The target is Mini-ribonuclease 3 from Bacillota.

Target sequence: MEENIIKRDPKLMSPLQLAYIGDVVYELYVRSFLVETTDLNVNQLHKNAVKFVKAEAQAEVAKEIMDILSDEEVRIFKRGRNAKSGSIPKNAKLIDYKHATGFESLLGYLYILNRKERIDELFEIAKKFIKR

Starting binder sequence: SIAAAVAELRDWLDDRANKLRRLGFPRPPEVEEIIREADAIEGDDEEAERRLAALERRAERLHRRFIASARRFVLALERELQQ

In silico complex, binder last:
């Protein structure tokens, strides 16, 4: 049955809904990578994963991938980055959270469209920041 | 050191809470409880390490609850897209 394609077009989904999904997707990728490449116990895995899923770290990855994104992907990223959202404490770097939201929105979008190979390609770039 | 580990725990909890606020979720009251108790730890003996480990476990449980909730949302969305 194909009748739900139009009703669940991820281009029409809220950027924050996409970011909610992308947050989980990226966490899974980071934690899976650490499990595969290290012998860390669960407490150590958690401590290492948080370094790379933080908004500042995601913002760095987002800046690095911008030049290789398609026009479609840039559009989705920007909708997430520019989305209206809840406030955060003024001592936090808002720009990092905006970029992180855009990055997660893009990942959520690609995930819903089942473009997992594309997510893998973008994660290869993210790995460089994890390995450093 | 205990002080360095408390700073890392606070930084992570704040980052997680800030992300949740951006996504529309309220800051969990438990975040403030964990931070307050972590800031109250004195010294770097075995008792201080035990108290910190307990707070780290509390923080991990809080995070797992968020992941479990978000995972259920993703699975429900996947079923809808497959129809």
């Amino acid at each position: 049955m194909e009748e739900n394609i139009i009703k669940r077009d991820p281009k029409l989904m809220s950027p924050l809904q996409l970011a909610y999904i992308g947050d989980v997707v990226y966490e899974l990728y980071v934690r899976s990578f650490l499990v595969e490449t290290t012998d860390l116990n669960v407490n150590q895995l958690h401590k290492n994963a948080v370094k790379f899923v933080k908004a500042e770290a995601q913002a760095e990855v987002a800046k690095e991938i911008m030049d290789i994104l398609s026009d479609e992907e840039v559009r989705i990223f920007k909708r997430g980055r520019n989305a209206k959202s809840g406030s955060i404490p003024k001592n936090a770097k808002l720009i990092d959270y905006k970029h992180a939201t855009g990055f997660e929105s893009l990942l959520g979008y690609l995930y819903i469209l089942n473009r997992k190979e594309r997510i893998d390609e973008l994660f290869e770039i993210a790995k460089k920041f994890i390995k450093r | 050191s205990i002080a360095a580990a408390v700073a890392e725990l606070r930084d992570w909890l704040d980052d997680r809470a800030n992300k949740l606020r951006r996504l529309g979720f309220p800051r969990p009251p438990e975040v403030e409880e964990i931070i307050r108790e972590a800031d109250a730890i004195e010294g770097d003996d075995e008792e201080a390490e035990r108290r910190l480990a307990a707070l780290e476990r509390r923080a991990e449980r809080l995070h797992r609850r968020f992941i479990a909730s978000a995972r259920r949302f993703v699975l429900a969305l996947e079923r809808e897209l497959q129809q």

All structures here were modeled rather than measured, so every effect on binding is a prediction.

## Candidate 1: position 22

Swapping R to P at position 22 was predicted to be harmful, and the starting design remained the current lead. In the binder's first helix, R22 had hydrogen-bonded to the target's S85 and rested against I88, Y97 and K98. The variant could not be placed reliably, perhaps because proline lacks that reach and disrupts helices.

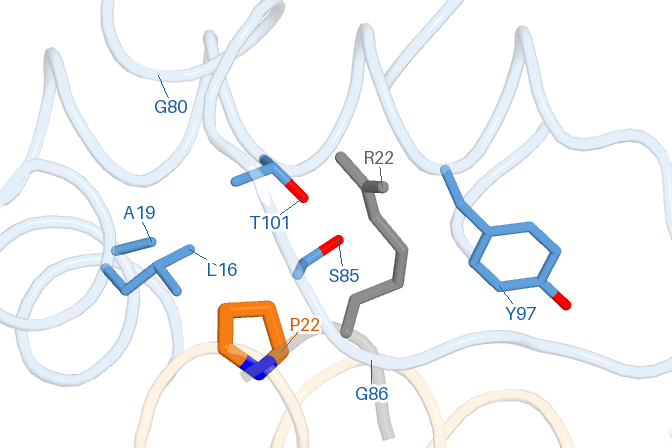
R to P at position 22, overlaid on the earlier pose near target S85, G86 and Y97, with the old side chain gray, the new one orange and target residues blue. In every panel, a dashed line is a polar contact in that particular model; the text follows the consensus of the predictions, so the two can differ.

## Candidate 2: position 78

With E to F at position 78, in the third helix, the design underperformed in silico and its binding mode became uncertain. E78 had made no consistent contact with the target, so the contacts did not explain the loss.

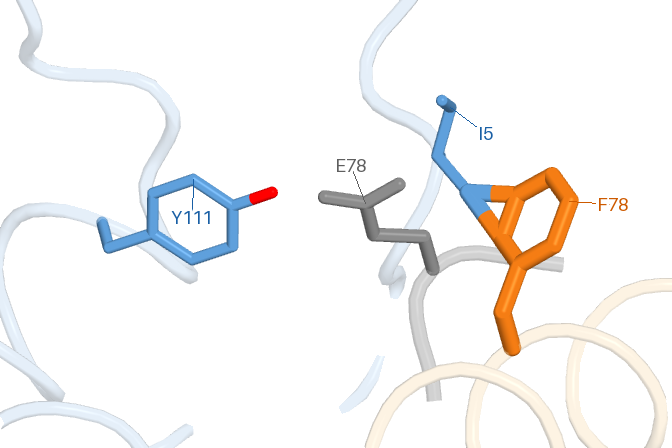
E to F at position 78, with target I5 and Y111.

## Candidate 3: positions 15 and 19

D to Q at position 15 and K to I at position 19 gave an expected weaker binder. D15 had hydrogen-bonded to the target's Y97 and A55 backbone. K19 had formed a salt bridge with target E104 and hydrogen bonds to Q58 and the V53 backbone. No dependable complex emerged. Isoleucine cannot make lysine's polar bonds, though either swap could have been responsible.

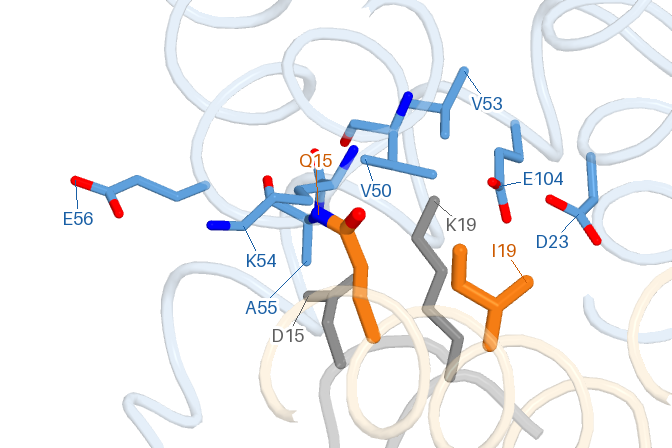
The swaps at positions 15 and 19, overlaid on the earlier pose near target V53, K54, A55 and E104.

## Candidate 4: positions 18 and 73

The pairing of N to P at position 18 with F to I at position 73 was predicted to be harmful. N18 had touched the target's I88 and hydrogen-bonded to Y97, while F73 lay against target Y20. The variant's position was unresolved, possibly owing to a proline within the first helix or a smaller side chain beside Y20.

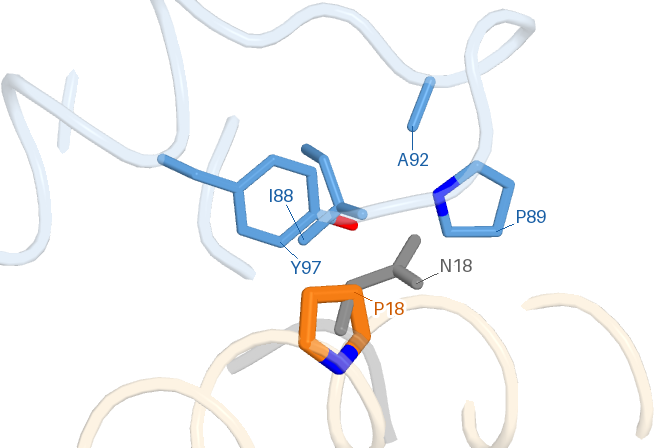
N to P at position 18, overlaid on the earlier pose near target I88, P89 and Y97.

## Candidate 5: positions 60 and 66

A candidate carrying E to L at position 60 and F to M at position 66 underperformed in silico. These third-helix residues had leaned on the target's H46 and Y20, respectively. With no trustworthy model of the new complex, the cost of removing the charge could not be separated from that of removing the ring.

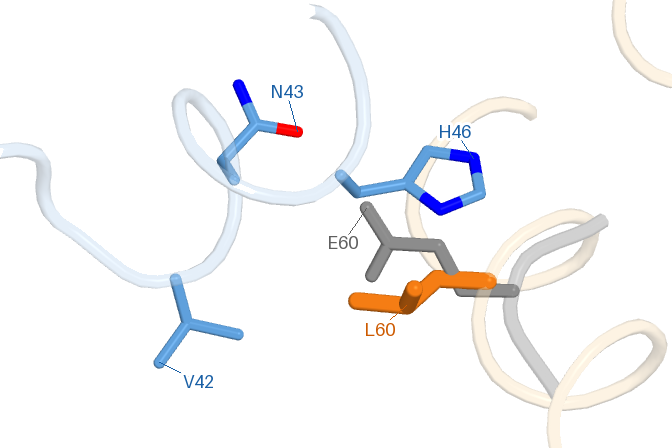
E to L at position 60, overlaid on the earlier pose near target V42, N43 and H46.

## Candidate 6: positions 63 and 70

H to Y at position 63, together with A to F at position 70, was expected to weaken binding. H63 had hydrogen-bonded to the target's E27, and A70 had sat against target Y20, bonding to it through the backbone. Both replacements were bulkier, and crowding may explain why no clear binding mode was found.

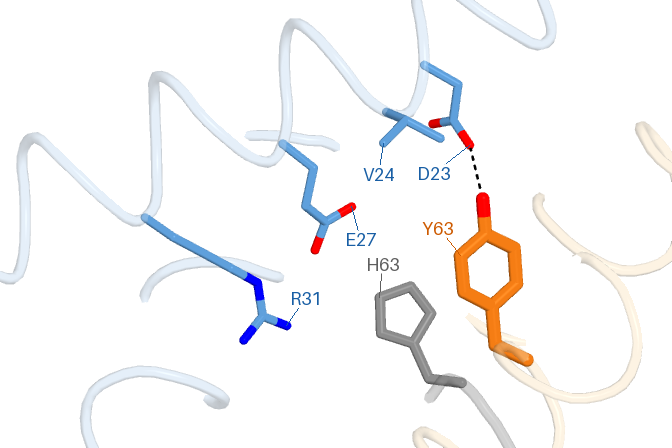
H to Y at position 63, with target D23, V24, E27 and R31.

## Candidate 7: position 22

R to Q at position 22 underperformed in silico, leaving the docking uncertain. Glutamine suits a helix and can hydrogen-bond, but it is shorter than arginine and ends in a polar amide. It may have covered the target's surface around Y97 and K98 poorly.

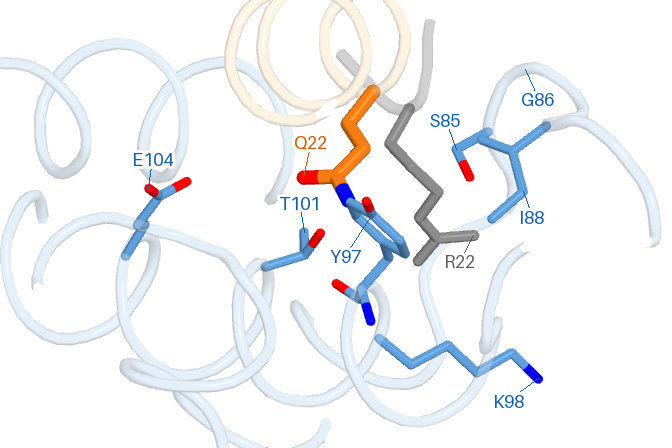
R to Q at position 22, overlaid on the earlier pose near target S85, I88, Y97 and K98.

## Candidate 8: position 11

The swap of D to E at position 11 was predicted to be harmful. D11, in the first helix, had formed a salt bridge with the target's K54. Glutamate kept the charge, yet the variant had no reliable placement, suggesting that side-chain length mattered too.

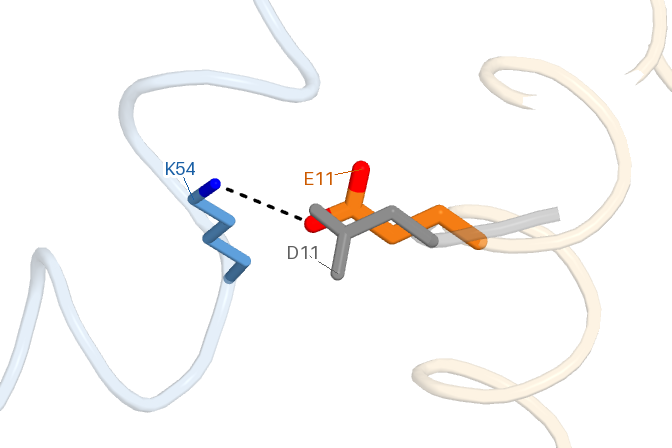
D to E at position 11, with target K54.

## Candidate 9: positions 15 and 60

Combining D to E at position 15 with E to L at position 60 produced an expected weaker binder with no well-defined complex. A longer acid may have missed D15's hydrogen bonds to the target's A55 and Y97. However, the swap at 60, beside target H46, had also been part of candidate 5 and could have contributed.

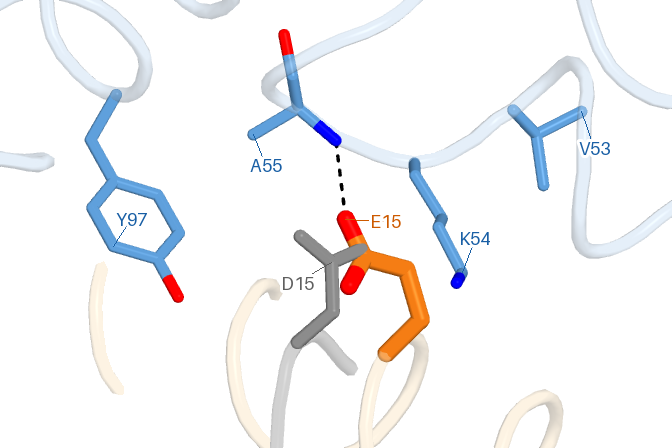
D to E at position 15, with target V53, K54, A55 and Y97.

## Candidate 10: position 21

R to I at position 21 was predicted to be harmless, with no clear gain, and was not kept. The binder's backbone hydrogen bond to target G86 gave way to contact with S87. Binder N18 and R22 both left target I88, with N18 reaching P89 and R22 bonding to the A83 backbone. Gains and losses along this target loop apparently balanced.

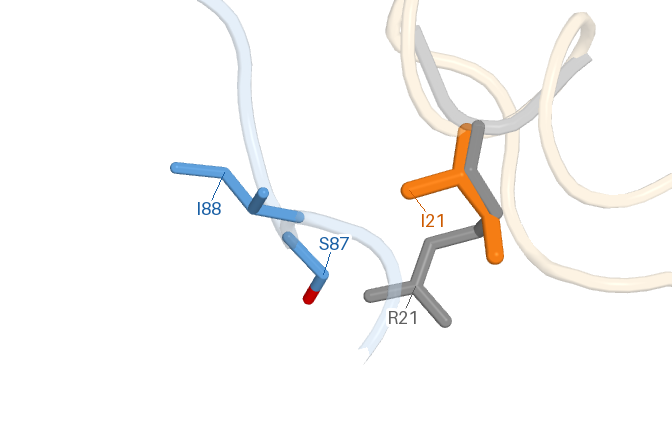
R to I at position 21, with target S87 and I88.

## Candidate 11: position 22

With R to M at position 22, the design outperformed the current lead in silico and replaced it. Methionine gave up the hydrogen bond to the target's S85 and the contact with I88, but stayed against S85, Y97 and K98 and added L94. Binder R21 picked up target I88, and binder L81 gained K7. A long, flexible, nonpolar chain probably fitted this partly greasy site better than proline or glutamine, while removing a positive charge beside K98.

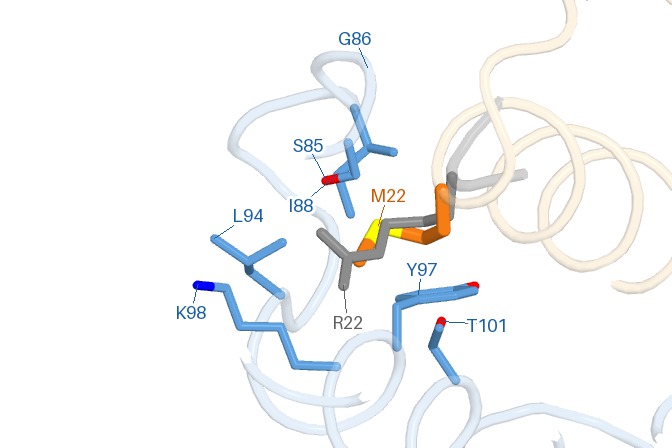
R to M at position 22, with target S85, I88, L94, Y97 and K98.

## Candidate 12: positions 25 and 81

F to T at position 25 plus L to R at position 81 underperformed the current lead, now carrying M22, in silico. F25, in a binder loop, had rested on the target's Y20, and L81, near the end of the third helix, on target I6, K7 and R8. The variant could not be positioned with confidence. Both swaps removed a hydrophobic side chain, and their effects were not separable.

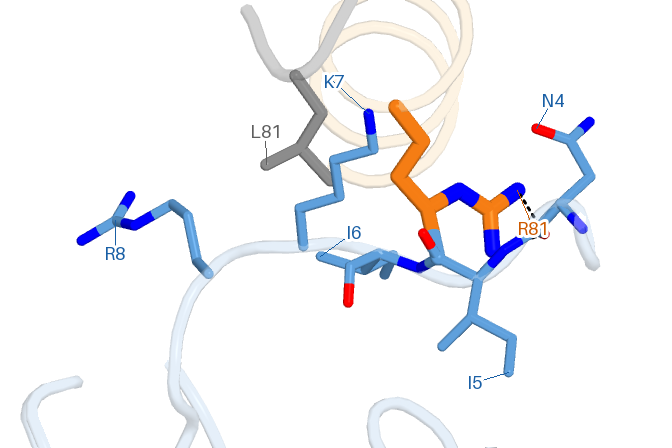
L to R at position 81, with target I6, K7 and R8.

## Candidate 13: positions 73 and 81

Changing F to M at position 73 and L to F at position 81 left the design about level in silico, so the current lead stayed. M73 kept the target's Y20 and I21 but lost Q17. F81 kept target R8 and traded I6 and K7 for P10 and I112. Both positions remained hydrophobic, which may be why the pair was tolerated.

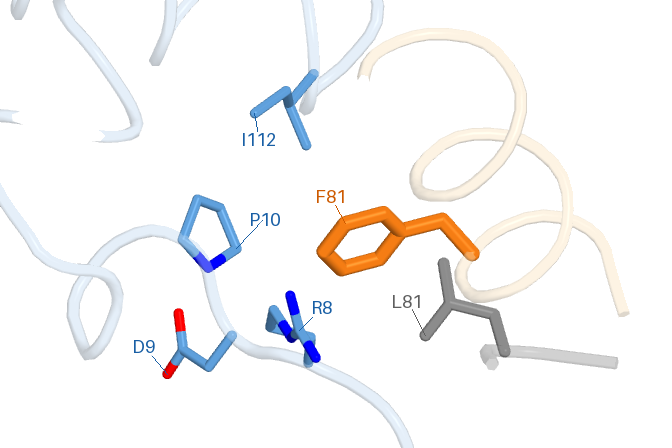
L to F at position 81, with the old binder overlaid on the new pose near target R8, P10 and I112.

## Candidate 14: positions 69 and 70

S to G at position 69 and A to L at position 70 were together predicted to be harmful. Both original residues had hydrogen-bonded to the target's Y20. G69 only grazed it, while L70 touched Y20 and V24 without that bond. Binder F66 also lost Y20, and L81 lost target K7. The new contact with V24 apparently did not repay a looser hold on Y20.

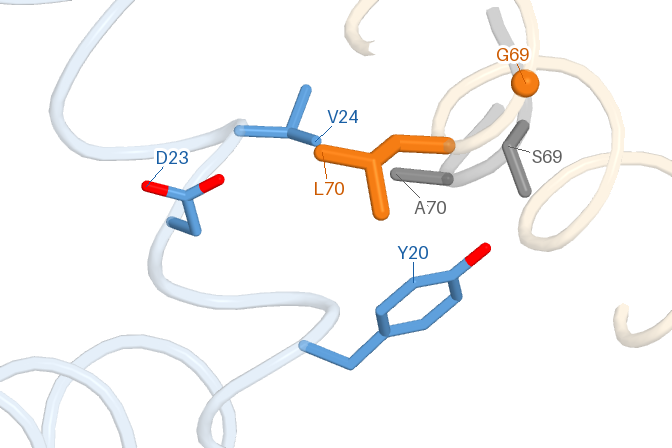
The swaps at positions 69 and 70, with target Y20, D23 and V24.

## Candidate 15: positions 18 and 70

N to R at position 18 with A to E at position 70 was expected to give a much weaker binder. Small neutral residues against the target's Y97 and Y20 became longer, charged ones, and no credible complex resulted. Either could have been hard to fit against these aromatic rings.

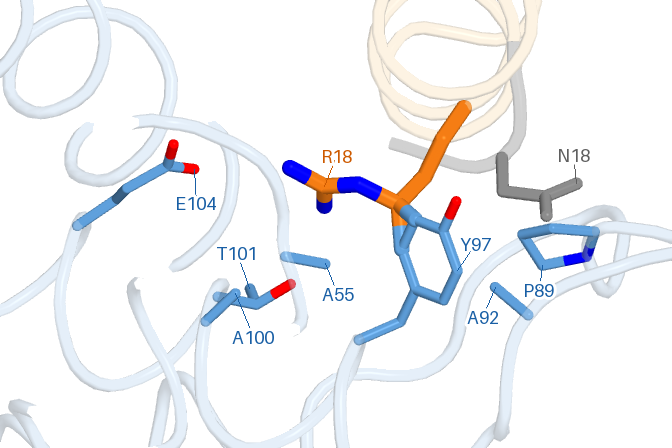
N to R at position 18, with target P89, A92, Y97 and E104.

## Candidate 16: positions 15 and 22

The design with D to Y at position 15 and M to Y at position 22 underperformed by a wide margin in silico. D15 and M22 had both touched the target's Y97, and the variant's placement was unreliable. Rigid rings may have overfilled this region, and the acid beside target K54 was gone as well.

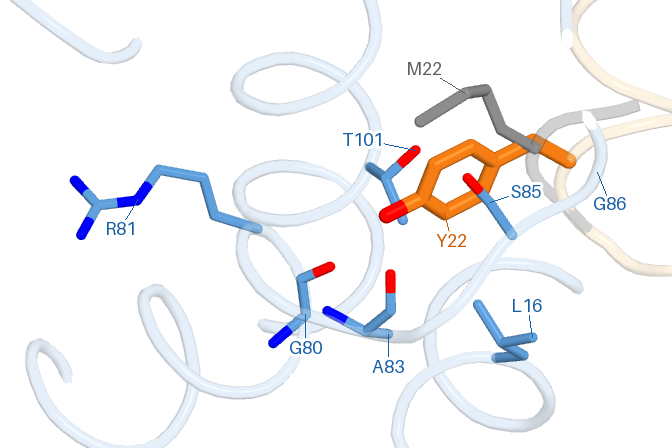
M to Y at position 22, overlaid on the earlier pose near target L16, S85, G86 and T101.

## Candidate 17: positions 12 and 70

Swapping W to F at position 12 and A to F at position 70 was predicted to be very harmful. W12, in the first helix, had covered the target's V50, and A70 had sat close to target Y20. No convincing binding mode remained. As in candidate 6, a ring at 70 may have been too large, though the smaller ring at 12 could share the blame.

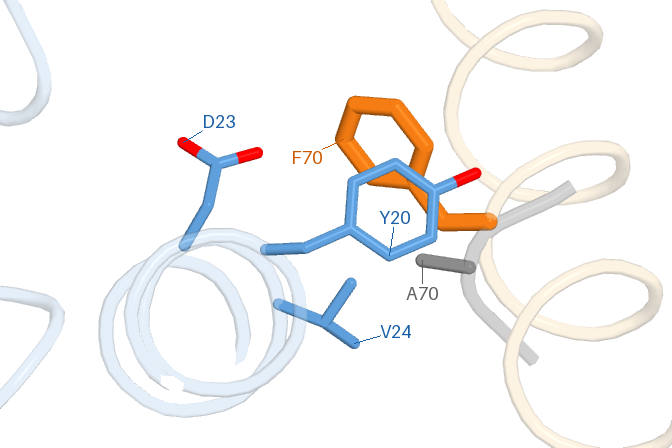
A to F at position 70, with target Y20, D23 and V24.

## Candidate 18: positions 67 and 81

I to T at position 67 with L to R at position 81 gave an expected much stronger binder, which became the current lead. The binder shifted on the target. I67 had only brushed target E27, whereas T67 sat against V24. R81 left the target's I6, K7 and R8 to hydrogen-bond with N114 and the backbones of Y111 and I112, despite the like charge of K116 nearby.

Binder W12 gained target K54, and A70 gained target I21. The backbone hydrogen bonds from S69 and A70 to target Y20 disappeared, while F66 exchanged its packing there for such a bond.

Arginine's reach and hydrogen-bond donors plausibly anchored the helix end. Yet R81 had also appeared in candidate 12, so either T25 masked its benefit there or T67 was important here. Neither swap earned the credit alone.

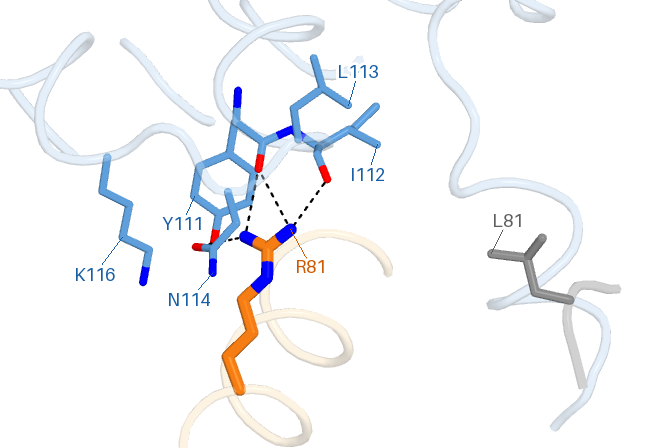
L to R at position 81, with the old binder overlaid on the new pose near target Y111, I112, N114 and K116.

## Candidate 19: positions 15 and 80

D to L at position 15 and E to Q at position 80 greatly underperformed the current lead in silico and were not kept. Leucine could not supply D15's hydrogen bonds to the target's A55 and Y97, and glutamine could not form E80's salt bridge with target R8. Either loss might explain why the complex became uncertain.

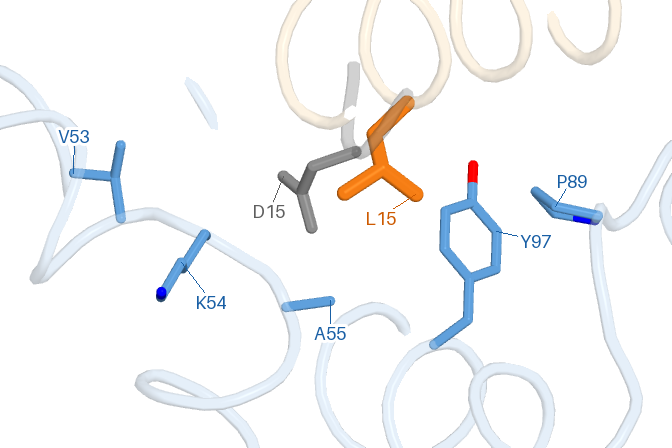
D to L at position 15, with target V53, K54, A55 and Y97.

## The final design

The best design was candidate 18, carrying R to M at position 22, I to T at position 67 and L to R at position 81. Its interface was modeled with confidence, and it was expected to be a much stronger binder than the start.

Final sequence: SIAAAVAELRDWLDDRANKLRMLGFPRPPEVEEIIREADAIEGDDEEAERRLAALERRAERLHRRFTASARRFVLALERERQQ

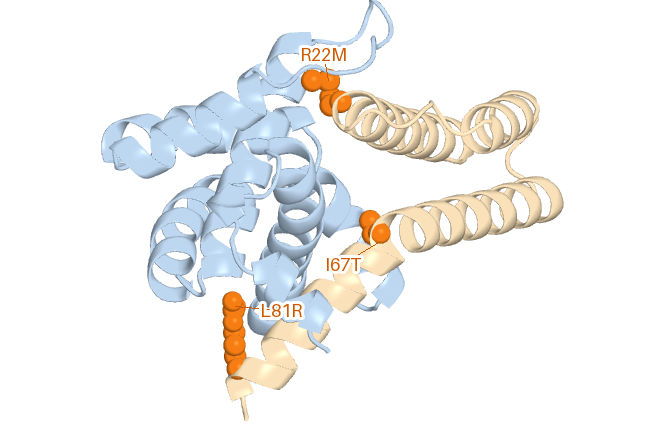
The whole final complex, with the target pale blue, the binder pale orange and side chains that differ from the start as orange spheres.

## What the predictions favored

On the binder's first helix, the predictions favored short acids at 11 and 15 beside the target's K54, N18 against Y97, R16 paired with D23, and K19 paired with E104. W12 supplied a broad ring over target V50. Position 22 did best with flexible, nonpolar methionine against target L94, Y97 and K98.

On the third helix, they favored H63 bonded to the target's E27, compact T67 and A70 near V24, and hydrophobic residues at 73, 74 and 77 along target I21, Y111 and I112. At the helix end, E78 and E80 paired with target K116 and R8, while R81, in the design that also carried T67, bonded to N114 and the nearby backbone.

The swaps to avoid were prolines in the first helix, glutamine at 22, a longer acid at 11 and phenylalanine at 78. Every candidate that replaced D15 or enlarged A70 also fared worse in silico, although each carried a second swap, so those cautions were less certain.